# Antibody Fv mutations at the interface with a Tox-URI2 domain-containing protein

The starting design is an antibody Fv that meets its target, a Tox-URI2 domain-containing protein, mainly through the heavy chain. All structures and binding outcomes described here are computed, not measured.

Target sequence: MLRQRSKIRVSLDDKPAEGYSLRDSETGEVQKYGETTRGERRFGTQKRYSKKYMKENKVDYQKEATGTKKEMHEWQHQKIREYKKVNGRRPPKNKNDY

Starting design: VH: QVQLQQPGTDLVKPGASVKLSCKASGYDFTIFWMHWVKQRPGQGLEWIGNINPVNGKTNQNEKFKNKATLTVDKSSSTAYMHLSSLTSEDSAVYYCAILTTRDSYWGQGTTLTVSS VL: DIVMTQSQKFMSTSVGDRVSVTCKASQNVGNKVAWYQQKPGQSPKALIYSATNRYSGVPDRFTGSGSGTDFTLTISDVQSEDLTEYFCEQLYKRPLTFGGGTKLEIK

Computed backbone of the complex, before any changes:
Amino acid sequence: MLRQRSKIRVSLDDKPAEGYSLRDSETGEVQKYGETTRGERRFGTQKRYSKKYMKENKVDYQKEATGTKKEMHEWQHQKIREYKKVNGRRPPKNKNDY
Amino acid sequence: QVQLQQPGTDLVKPGASVKLSCKASGYDFTIFWMHWVKQRPGQGLEWIGNINPVNGKTNQNEKFKNKATLTVDKSSSTAYMHLSSLTSEDSAVYYCAILTTRDSYWGQGTTLTVSS
Amino acid sequence: DIVMTQSQKFMSTSVGDRVSVTCKASQNVGNKVAWYQQKPGQSPKALIYSATNRYSGVPDRFTGSGSGTDFTLTISDVQSEDLTEYFCEQLYKRPLTFGGGTKLEIK
């Protein structure tokens, strides 16, 4: 509704975010498209996934887009849809079309 | 439809270089890494390497690190492989391919002949 | 490098037979194995992914089995168009490597 009251306010949807993929470390196969506010843009390195998780799942994080959280949410949906169009299925680690 | 289009043949002299192309269409070029595979007549398939179309980073078979250089042009959805210092051992069919644990799309291959 | 070994270069069979093509990995590759068919003058055609799953459009007579180090492509009720060459591939670890191939020939 309103950003008011002499202070700068940033809604959750306006926060800087990035769109990313998790990809198989050996083949580059997309495992997931996602968005996060804990990406490389903000922290110099991504903080969304632990090193242990990445190693155990044999995936690499790849930044693909930047924008607001709302924009990256829409970007994620678009990427999942394009993936489904080509492959007839969602990426393995995406549980819904978003 | 995923399509990977390669020129059918190329004839070159020993000692020269060649740049082989692979034009991708029918999908968002960023979805898949592009792989390159060599096949000599009557022999098996050898993986040369791959390239990440988003950032241009490559992973190459050590056997080919001084022979092949992989690049992409995102604006034209085209992958390239530059082969240098050609010898008769480089005469082969070269495929570009999408190779994942669940997906396999192959170009028709470029037959490279290195002959004086 | 992971070596993928197809110990039989040639196998003789007849239309209607059952034949099994084997592939052995030099180390555990889990289920990250694909099988390909290649006809003369053509690019490889994928048959099986993840050791056991048929690609869409691949006939039921093609069955993949195995995990770890030992993998098998079985062709039941062999058809004349199946008398060609088959390769396995591991996608577990770079460099990606292929088996040497097995040609099915008419008995």
């Amino acid at each position: 509704m309103l950003r008011q009251r002499s202070k700068i306010r940033v809604s959750l949807d306006d926060k800087p975010a990035e769109g990313y993929s998790l990809r198989d470390s050996e083949t580059g196969e997309v495992q997931k498209y996602g968005e996060t506010t804990r990406g490389e843009r903000r922290f110099g390195t991504q903080k969304r996934y632990s090193k242990k998780y990445m190693k155990e799942n044999k995936v690499d994080y790849q930044k693909e887009a930047t924008g607001t959280k709302k924009e990256m949410h829409e970007w994620q949906h678009q990427k999942i849809r394009e993936y489904k169009k080509v492959n007839g299925r969602r990426p393995p680690k995406n549980k819904n079309d978003y | 439809q995923v399509q990977l289009q390669q020129p059918g043949t190329d004839l070159v002299k020993p000692g020269a270089s060649v740049k082989l192309s692979c034009k991708a269409s029918g999908y968002d070029f960023t979805i898949f890494w592009m792989h390159w595979v060599k096949q000599r007549p009557g022999q098996g398939l050898e993986w040369i390497g791959n390239i990440n179309p988003v950032n241009g980073k490559t992973n190459q078979n050590e056997k080919f690190k001084n022979k092949a250089t992989l690049t992409v042009d995102k604006s034209s959805s085209t992958a390239y492989m530059h082969l240098s210092s050609l010898t008769s051992e480089d005469s082969a069919v070269y495929y570009c391919a999408i190779l994942t644990t669940r997906d396999s799309y192959w170009g028709q291959g470029t037959t490279l002949t290195v002959s004086s | 490098d992971i070596v993928m070994t197809q110990s039989q270069k040639f196998m003789s069979t007849s239309v209607g037979d059952r034949v099994s093509v084997t592939c052995k990995a030099s180390q555990n590759v889990g289920n990250k194995v694909a099988w390909y068919q290649q006809k003369p003058g053509q690019s490889p055609k994928a048959l099986i992914y993840s050791a056991t799953n048929r690609y869409s459009g691949v006939p039921d007579r093609f069955t993949g089995s195995g995990s770890g180090t030992d993998f098998t492509l079985t062709i039941s009720d062999v058809q004349s168009e199946d008398l060609t060459e088959y390769f396995c591939e591991q996608l577990y670890k770079r460099p990606l490597t292929f088996g040497g191939g097995t040609k099915l020939e008419i008995k």

H: and L: mark the antibody's heavy and light chains, and unprefixed residues belong to the target. Numbering is sequential along each chain.

CDR-H1 lies against the helical residues K79, Y83 and V86 and extends to R23, T27 and G28. CDR-H2 meets the strand residues Q62 and E64. CDR-H3 faces the loop residues E29 and R89, while CDR-L3 contacts the loop from S25 to T27.

## CDR-H3 and CDR-H1

H:R102E reverses the charge of a CDR-H3 arginine that rests against the similarly charged R89. Should it be adopted, the target is predicted to be held far more weakly. The glutamate forms a salt bridge and a backbone hydrogen bond with R89, but it also lies near E29, where repulsion may outweigh those gains.

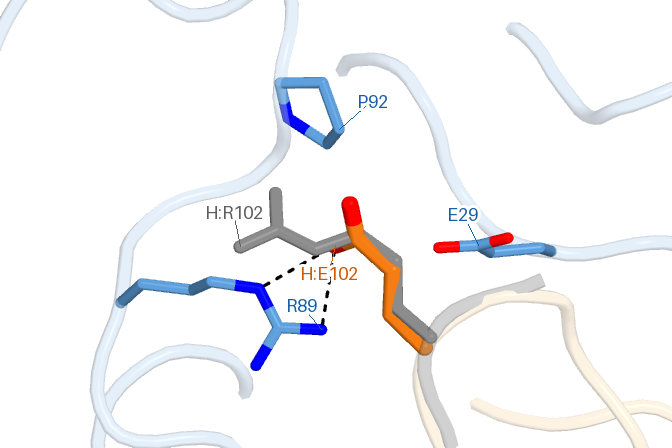
H:R102E, with the old side chain in gray, the new one in orange and target residues E29, R89 and P92 in blue. In every panel, a dashed line is a polar contact in that particular model; some don't hold up in repeat predictions, and the text doesn't count them.

H:T30W replaces a CDR-H1 threonine that hydrogen-bonds to K79 and, through its backbone, to R23. Checked in silico, the variant looks like a large downgrade. Tryptophan keeps only the backbone bond, suggesting that its bulk cannot replace the polar link to K79.

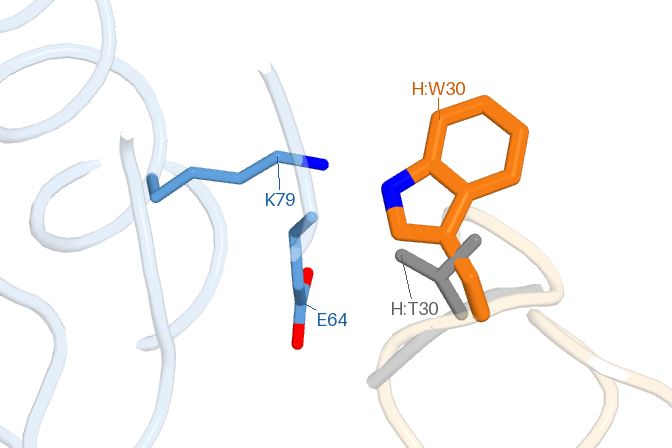
H:T30W with E64 and K79.

H:I31S changes the next residue, which leans on Y83 and makes a backbone hydrogen bond to R23. The variant is predicted to engage the target far less tightly than the baseline does. Serine bonds to K79 but leaves Y83, while H:T30 loses its hydrogen bonds and H:Y27 parts from V86. The hydrophobic isoleucine probably helps seat the whole loop.

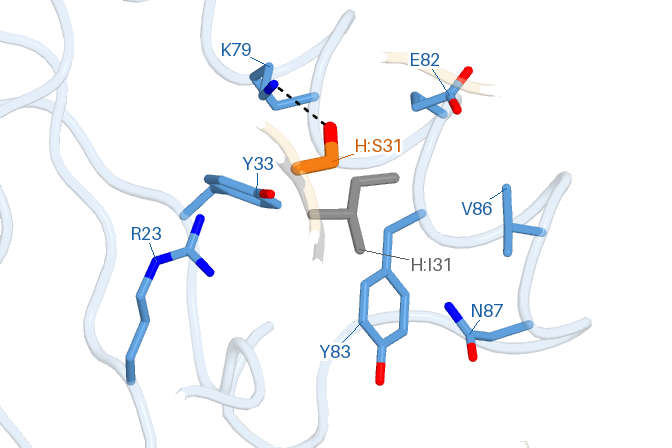
H:I31S with R23, K79, Y83 and V86.

H:W33H shrinks the CDR-H1 ring that covers T27 and G28. Where this mutation is made, computed affinity slips. Histidine contacts R23 and G28 instead, and may be too polar for this patch.

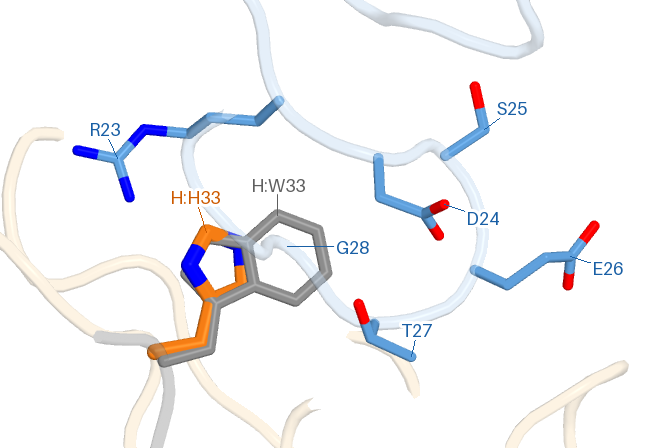
H:W33H beside the stretch from R23 to G28.

H:Y27H replaces a CDR-H1 tyrosine lying against V86. Bearing this substitution, the Fv is expected to bind less strongly. Histidine still touches V86, so the contacts alone do not explain the decline.

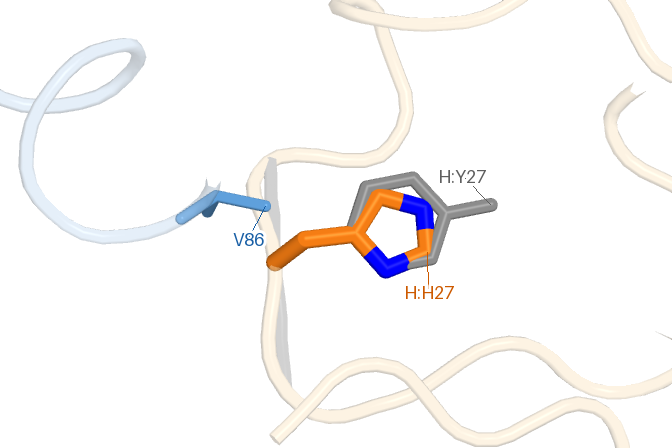
H:Y27H next to V86.

H:T100R places a long, positive side chain where a CDR-H3 threonine touches E29. Should it be adopted, the modelled hold on the target weakens. Arginine retains that contact and hydrogen-bonds to N87, but also approaches R89, which probably repels it.

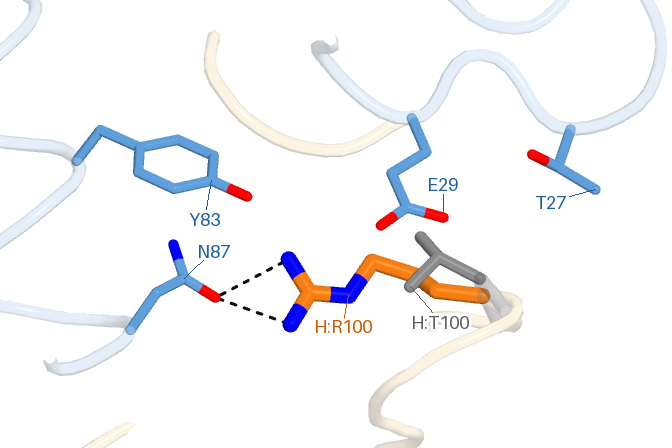
H:T100R with E29, Y83 and N87.

H:T30I removes the hydroxyl from the CDR-H1 position that bonds to K79. In silico, this looks like a downgrade. The backbone bond to R23 survives and H:N55 gains a bond to Q62, but the K79 bond disappears, as it does with tryptophan. Both results point to a role for the hydroxyl.

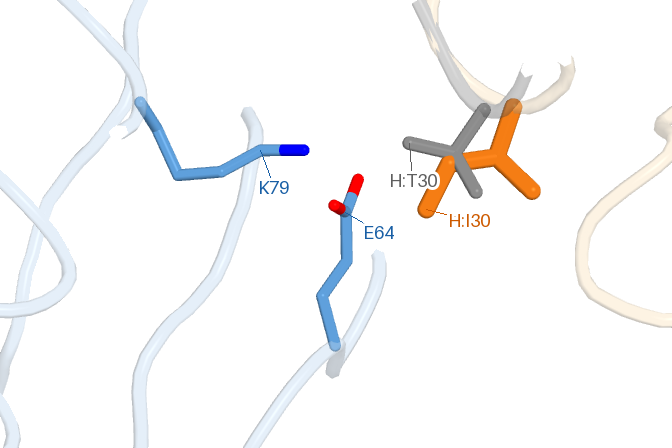
H:T30I with E64 and K79.

H:W33F substitutes phenylalanine for the tryptophan over T27 and G28. This variant is predicted to engage the target more tightly than the starting design and becomes the baseline. The new ring rests on R23 and G28, while H:D103 loses its salt bridge to R89. Histidine reaches the same partners, so the benefit plausibly requires a ring that is nonpolar as well as compact.

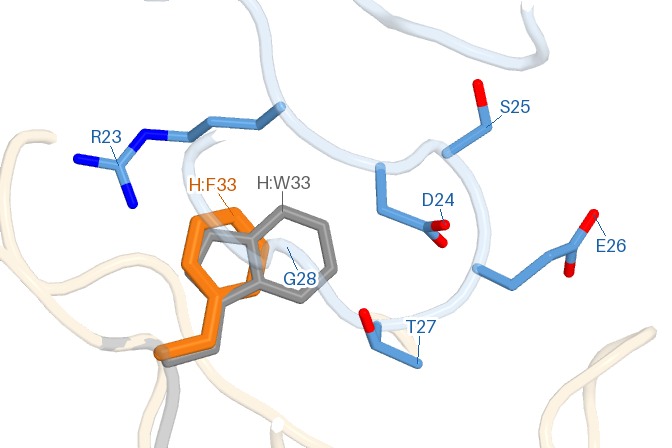
H:W33F with R23, T27 and G28.

## Around the target loop from E26 to E29

L:L96I alters the branching of a CDR-L3 leucine that touches T27 in the new baseline. Where this mutation is made, predicted affinity is roughly preserved, and leucine is retained. Isoleucine has no consistent target contact, and the salt bridge between H:D103 and R89 returns. These changes may be minor or may offset each other.

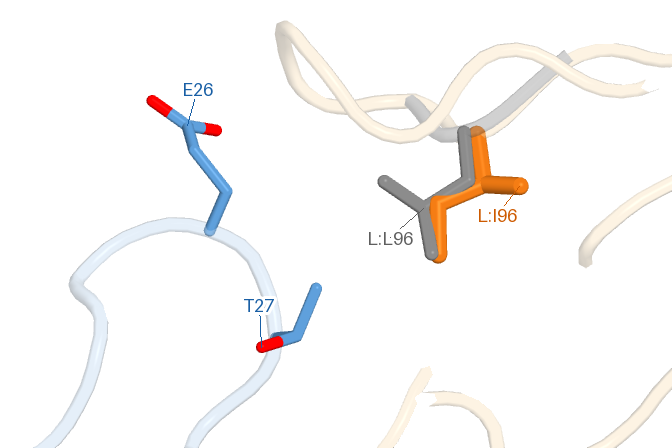
L:L96I with E26 and T27.

H:T100E puts an acid in place of the CDR-H3 threonine against E29. Bearing this substitution, the Fv is computed to bind more strongly, and the mutation joins H:W33F in the baseline. Glutamate stays against E29 despite their shared charge. H:D103 regains its bridge to R89 and L:R94 bonds to the E26 backbone, while H:H35 and L:L91 lose contacts with T27 and L:Y92 loses its bond to K58. The benefit may come from this wider rearrangement, since the local contact does not account for it.

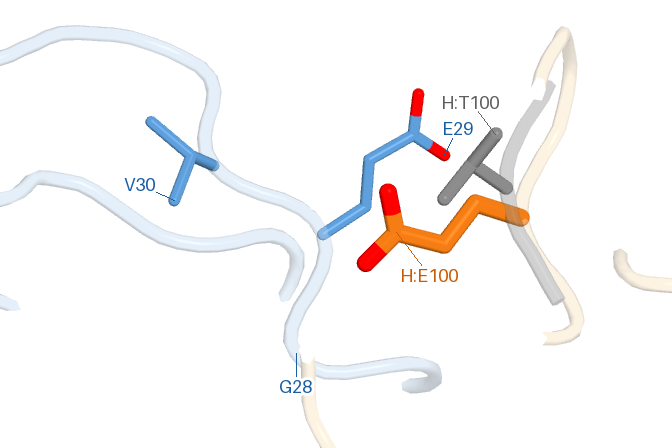
H:T100E with G28, E29 and V30.

L:K93G removes a CDR-L3 side chain that lies along E26. Should it be adopted, the target is expected to be held much more weakly. Glycine only grazes E26, although H:N55 gains a bond to Q62. Lost packing, lost positive charge and a more flexible loop could all contribute.

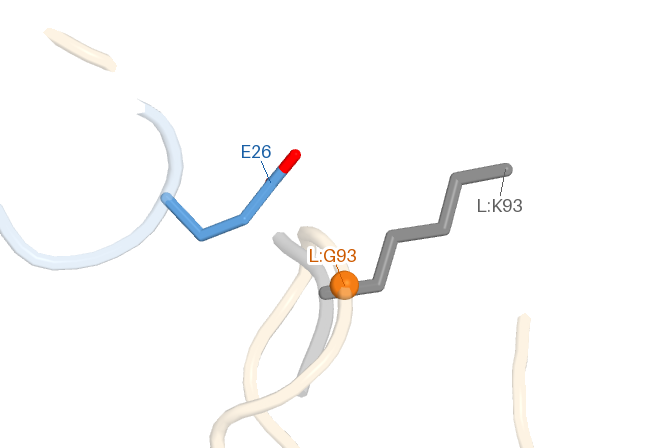
L:K93G next to E26.

## The helical face and neighboring loops

H:I31V trims a carbon from the CDR-H1 isoleucine, which now contacts both E82 and Y83. Checked in silico, it appears to be a downgrade. Valine keeps Y83 and the backbone bond to R23 but loses E82, apparently because it is too short.

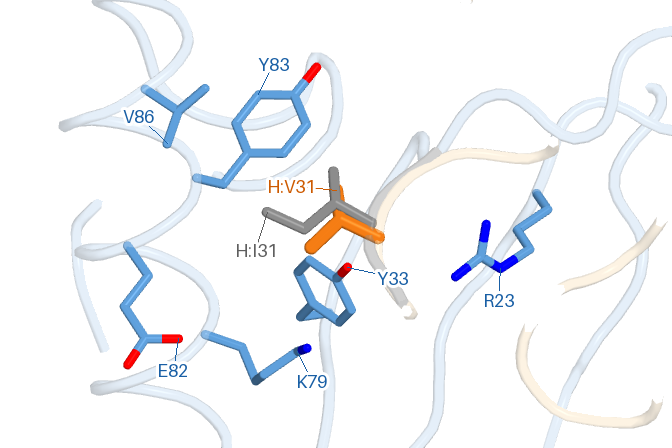
H:I31V with R23, E82 and Y83.

H:E100H exchanges the adopted CDR-H3 glutamate beside E29 for histidine. In the model, this variant engages the target less tightly than the baseline does. Histidine still touches E29, and H:H35 and L:L91 return to T27, but L:R94 loses its bond to the E26 backbone. This partial reversal supports the idea that glutamate favors a better overall seating.

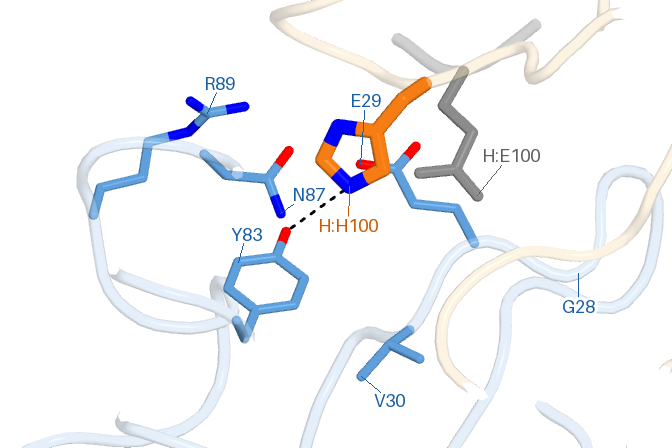
H:E100H with E29, N87 and R89.

H:I31H introduces a polar ring where the CDR-H1 isoleucine meets E82 and Y83. With this mutation, predicted affinity falls. Histidine keeps R23 and Y83, hydrogen-bonds to the target's Y33 and touches K79, yet loses E82. Taken with serine and valine, it suggests that isoleucine's hydrophobic shape matters more than added polar contacts.

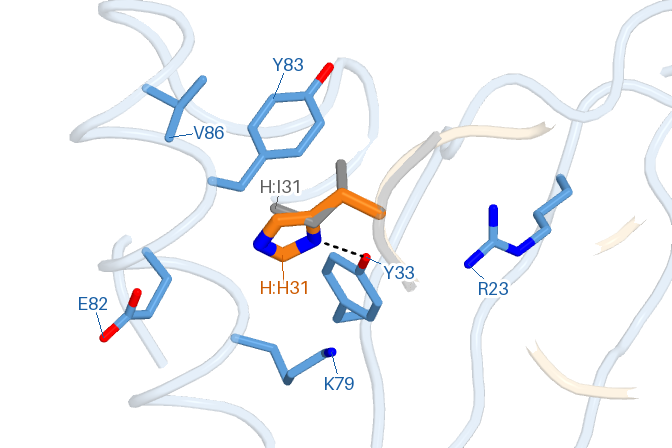
H:I31H with target residues Y33, K79, E82 and Y83.

H:D103L replaces a CDR-H3 aspartate that forms a salt bridge with R89 but sits near E29. Bearing this substitution, the Fv is predicted to bind more strongly, and the mutation enters the baseline. Leucine only brushes V86 and N87. Elsewhere, H:V2 takes over from H:Y27 against V86, H:D28 meets E82, and H:N55 bonds to Q62. Charge relief near E29 and these adjustments seem likelier causes than leucine's own packing.

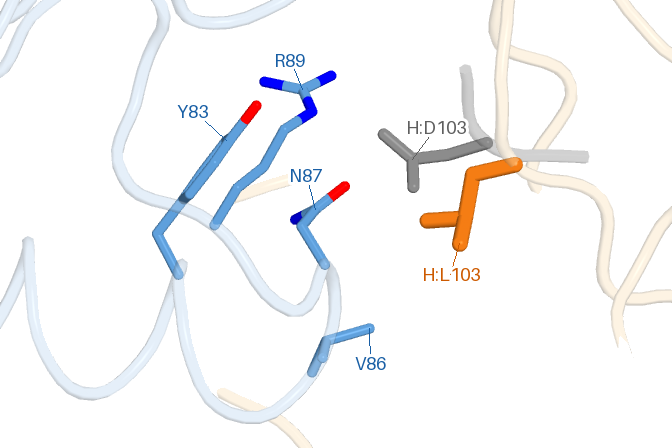
H:D103L with V86, N87 and R89.

## CDR-L3 and CDR-H2

L:R94H replaces the CDR-L3 arginine that holds E26 through packing, hydrogen bonds and a salt bridge. Should it be adopted, the target is predicted to be held about equally tightly, so the baseline keeps arginine. Histidine preserves all but the salt bridge, which suggests that this charge pair adds little.

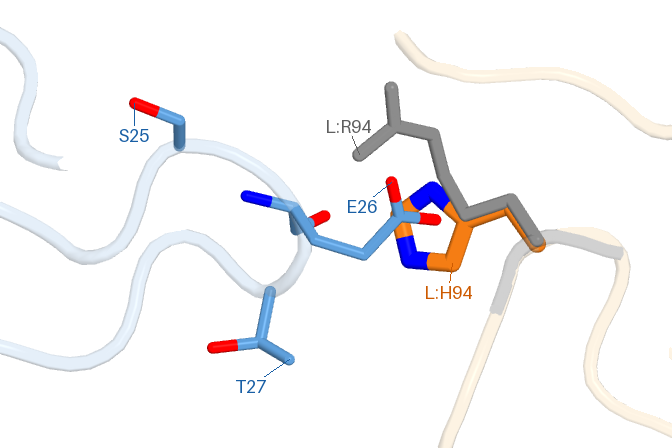
L:R94H with S25, E26 and T27.

H:V54L lengthens a CDR-H2 valine seated against Q62 and E64. Checked in silico, the variant looks like a major downgrade. Leucine keeps those partners, H:N50 bonds to the T27 backbone and H:L103 settles against N87. However, H:D28 leaves E82, H:N55 leaves Q62, and L:R94 loses its salt bridge. The larger side chain may shift the Fv out of its preferred position.

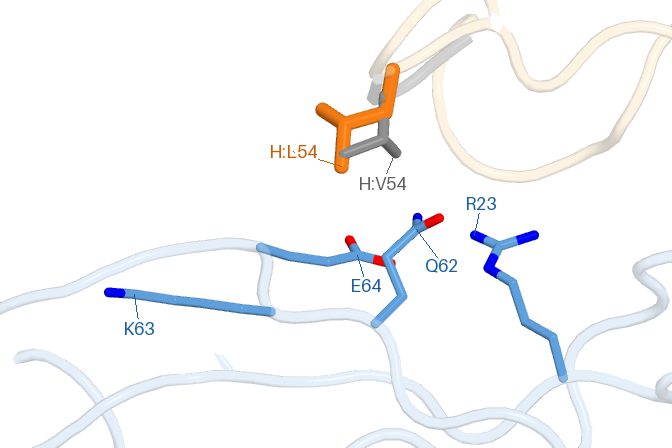
H:V54L with R23, Q62, K63 and E64.

## The interface as a whole

The best design carries H:W33F/T100E/D103L with an unchanged light chain. It is predicted to bind far better than the starting design, and its interface is modelled with confidence.

Final design: VH: QVQLQQPGTDLVKPGASVKLSCKASGYDFTIFFMHWVKQRPGQGLEWIGNINPVNGKTNQNEKFKNKATLTVDKSSSTAYMHLSSLTSEDSAVYYCAILETRLSYWGQGTTLTVSS VL: DIVMTQSQKFMSTSVGDRVSVTCKASQNVGNKVAWYQQKPGQSPKALIYSATNRYSGVPDRFTGSGSGTDFTLTISDVQSEDLTEYFCEQLYKRPLTFGGGTKLEIK

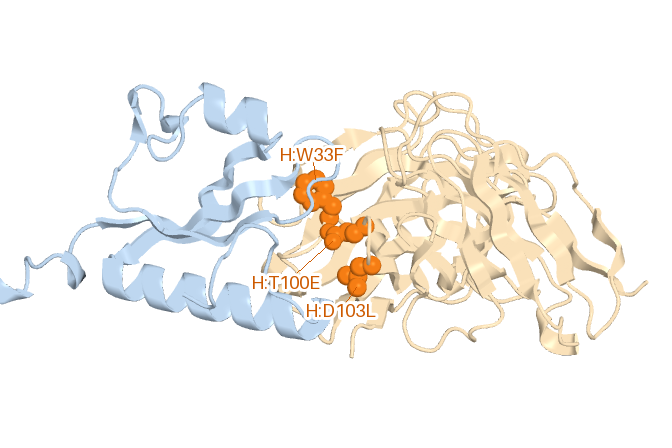
The final complex, with the target in pale blue, the Fv in pale orange and the side chains that differ from the start as orange spheres.

Along the target's helical face and R23, the predictions favor an acid at H:D28 and a hydroxyl at H:T30 for K79, isoleucine at H:I31 for E82 and Y83, and a compact nonpolar ring at H:F33 for R23 and G28. H:F32 covers V86 and N87, and tyrosine is preferred to histidine at H:Y27. Against Q62 and E64, they favor the small H:V54, flanked by hydrogen bonds from H:N52 and H:N55.

Near E29 and R89, the favored combination is acidic H:E100, hydrogen-bonding H:T101, basic H:R102 and uncharged H:L103. At E26, it is the lysine side chain of L:K93 together with hydrogen bonding from L:R94, where histidine also serves.

The predictions disfavor removing the H:T30 hydroxyl, shortening H:I31, making H:I31 or H:F33 polar, enlarging H:V54, placing arginine or histidine at H:E100, and reducing L:K93 to glycine. They also caution against judging charge pairs in isolation: the variant that adds a salt bridge to R89 at H:R102 fares much worse, whereas the one that gives it up at H:D103 fares better.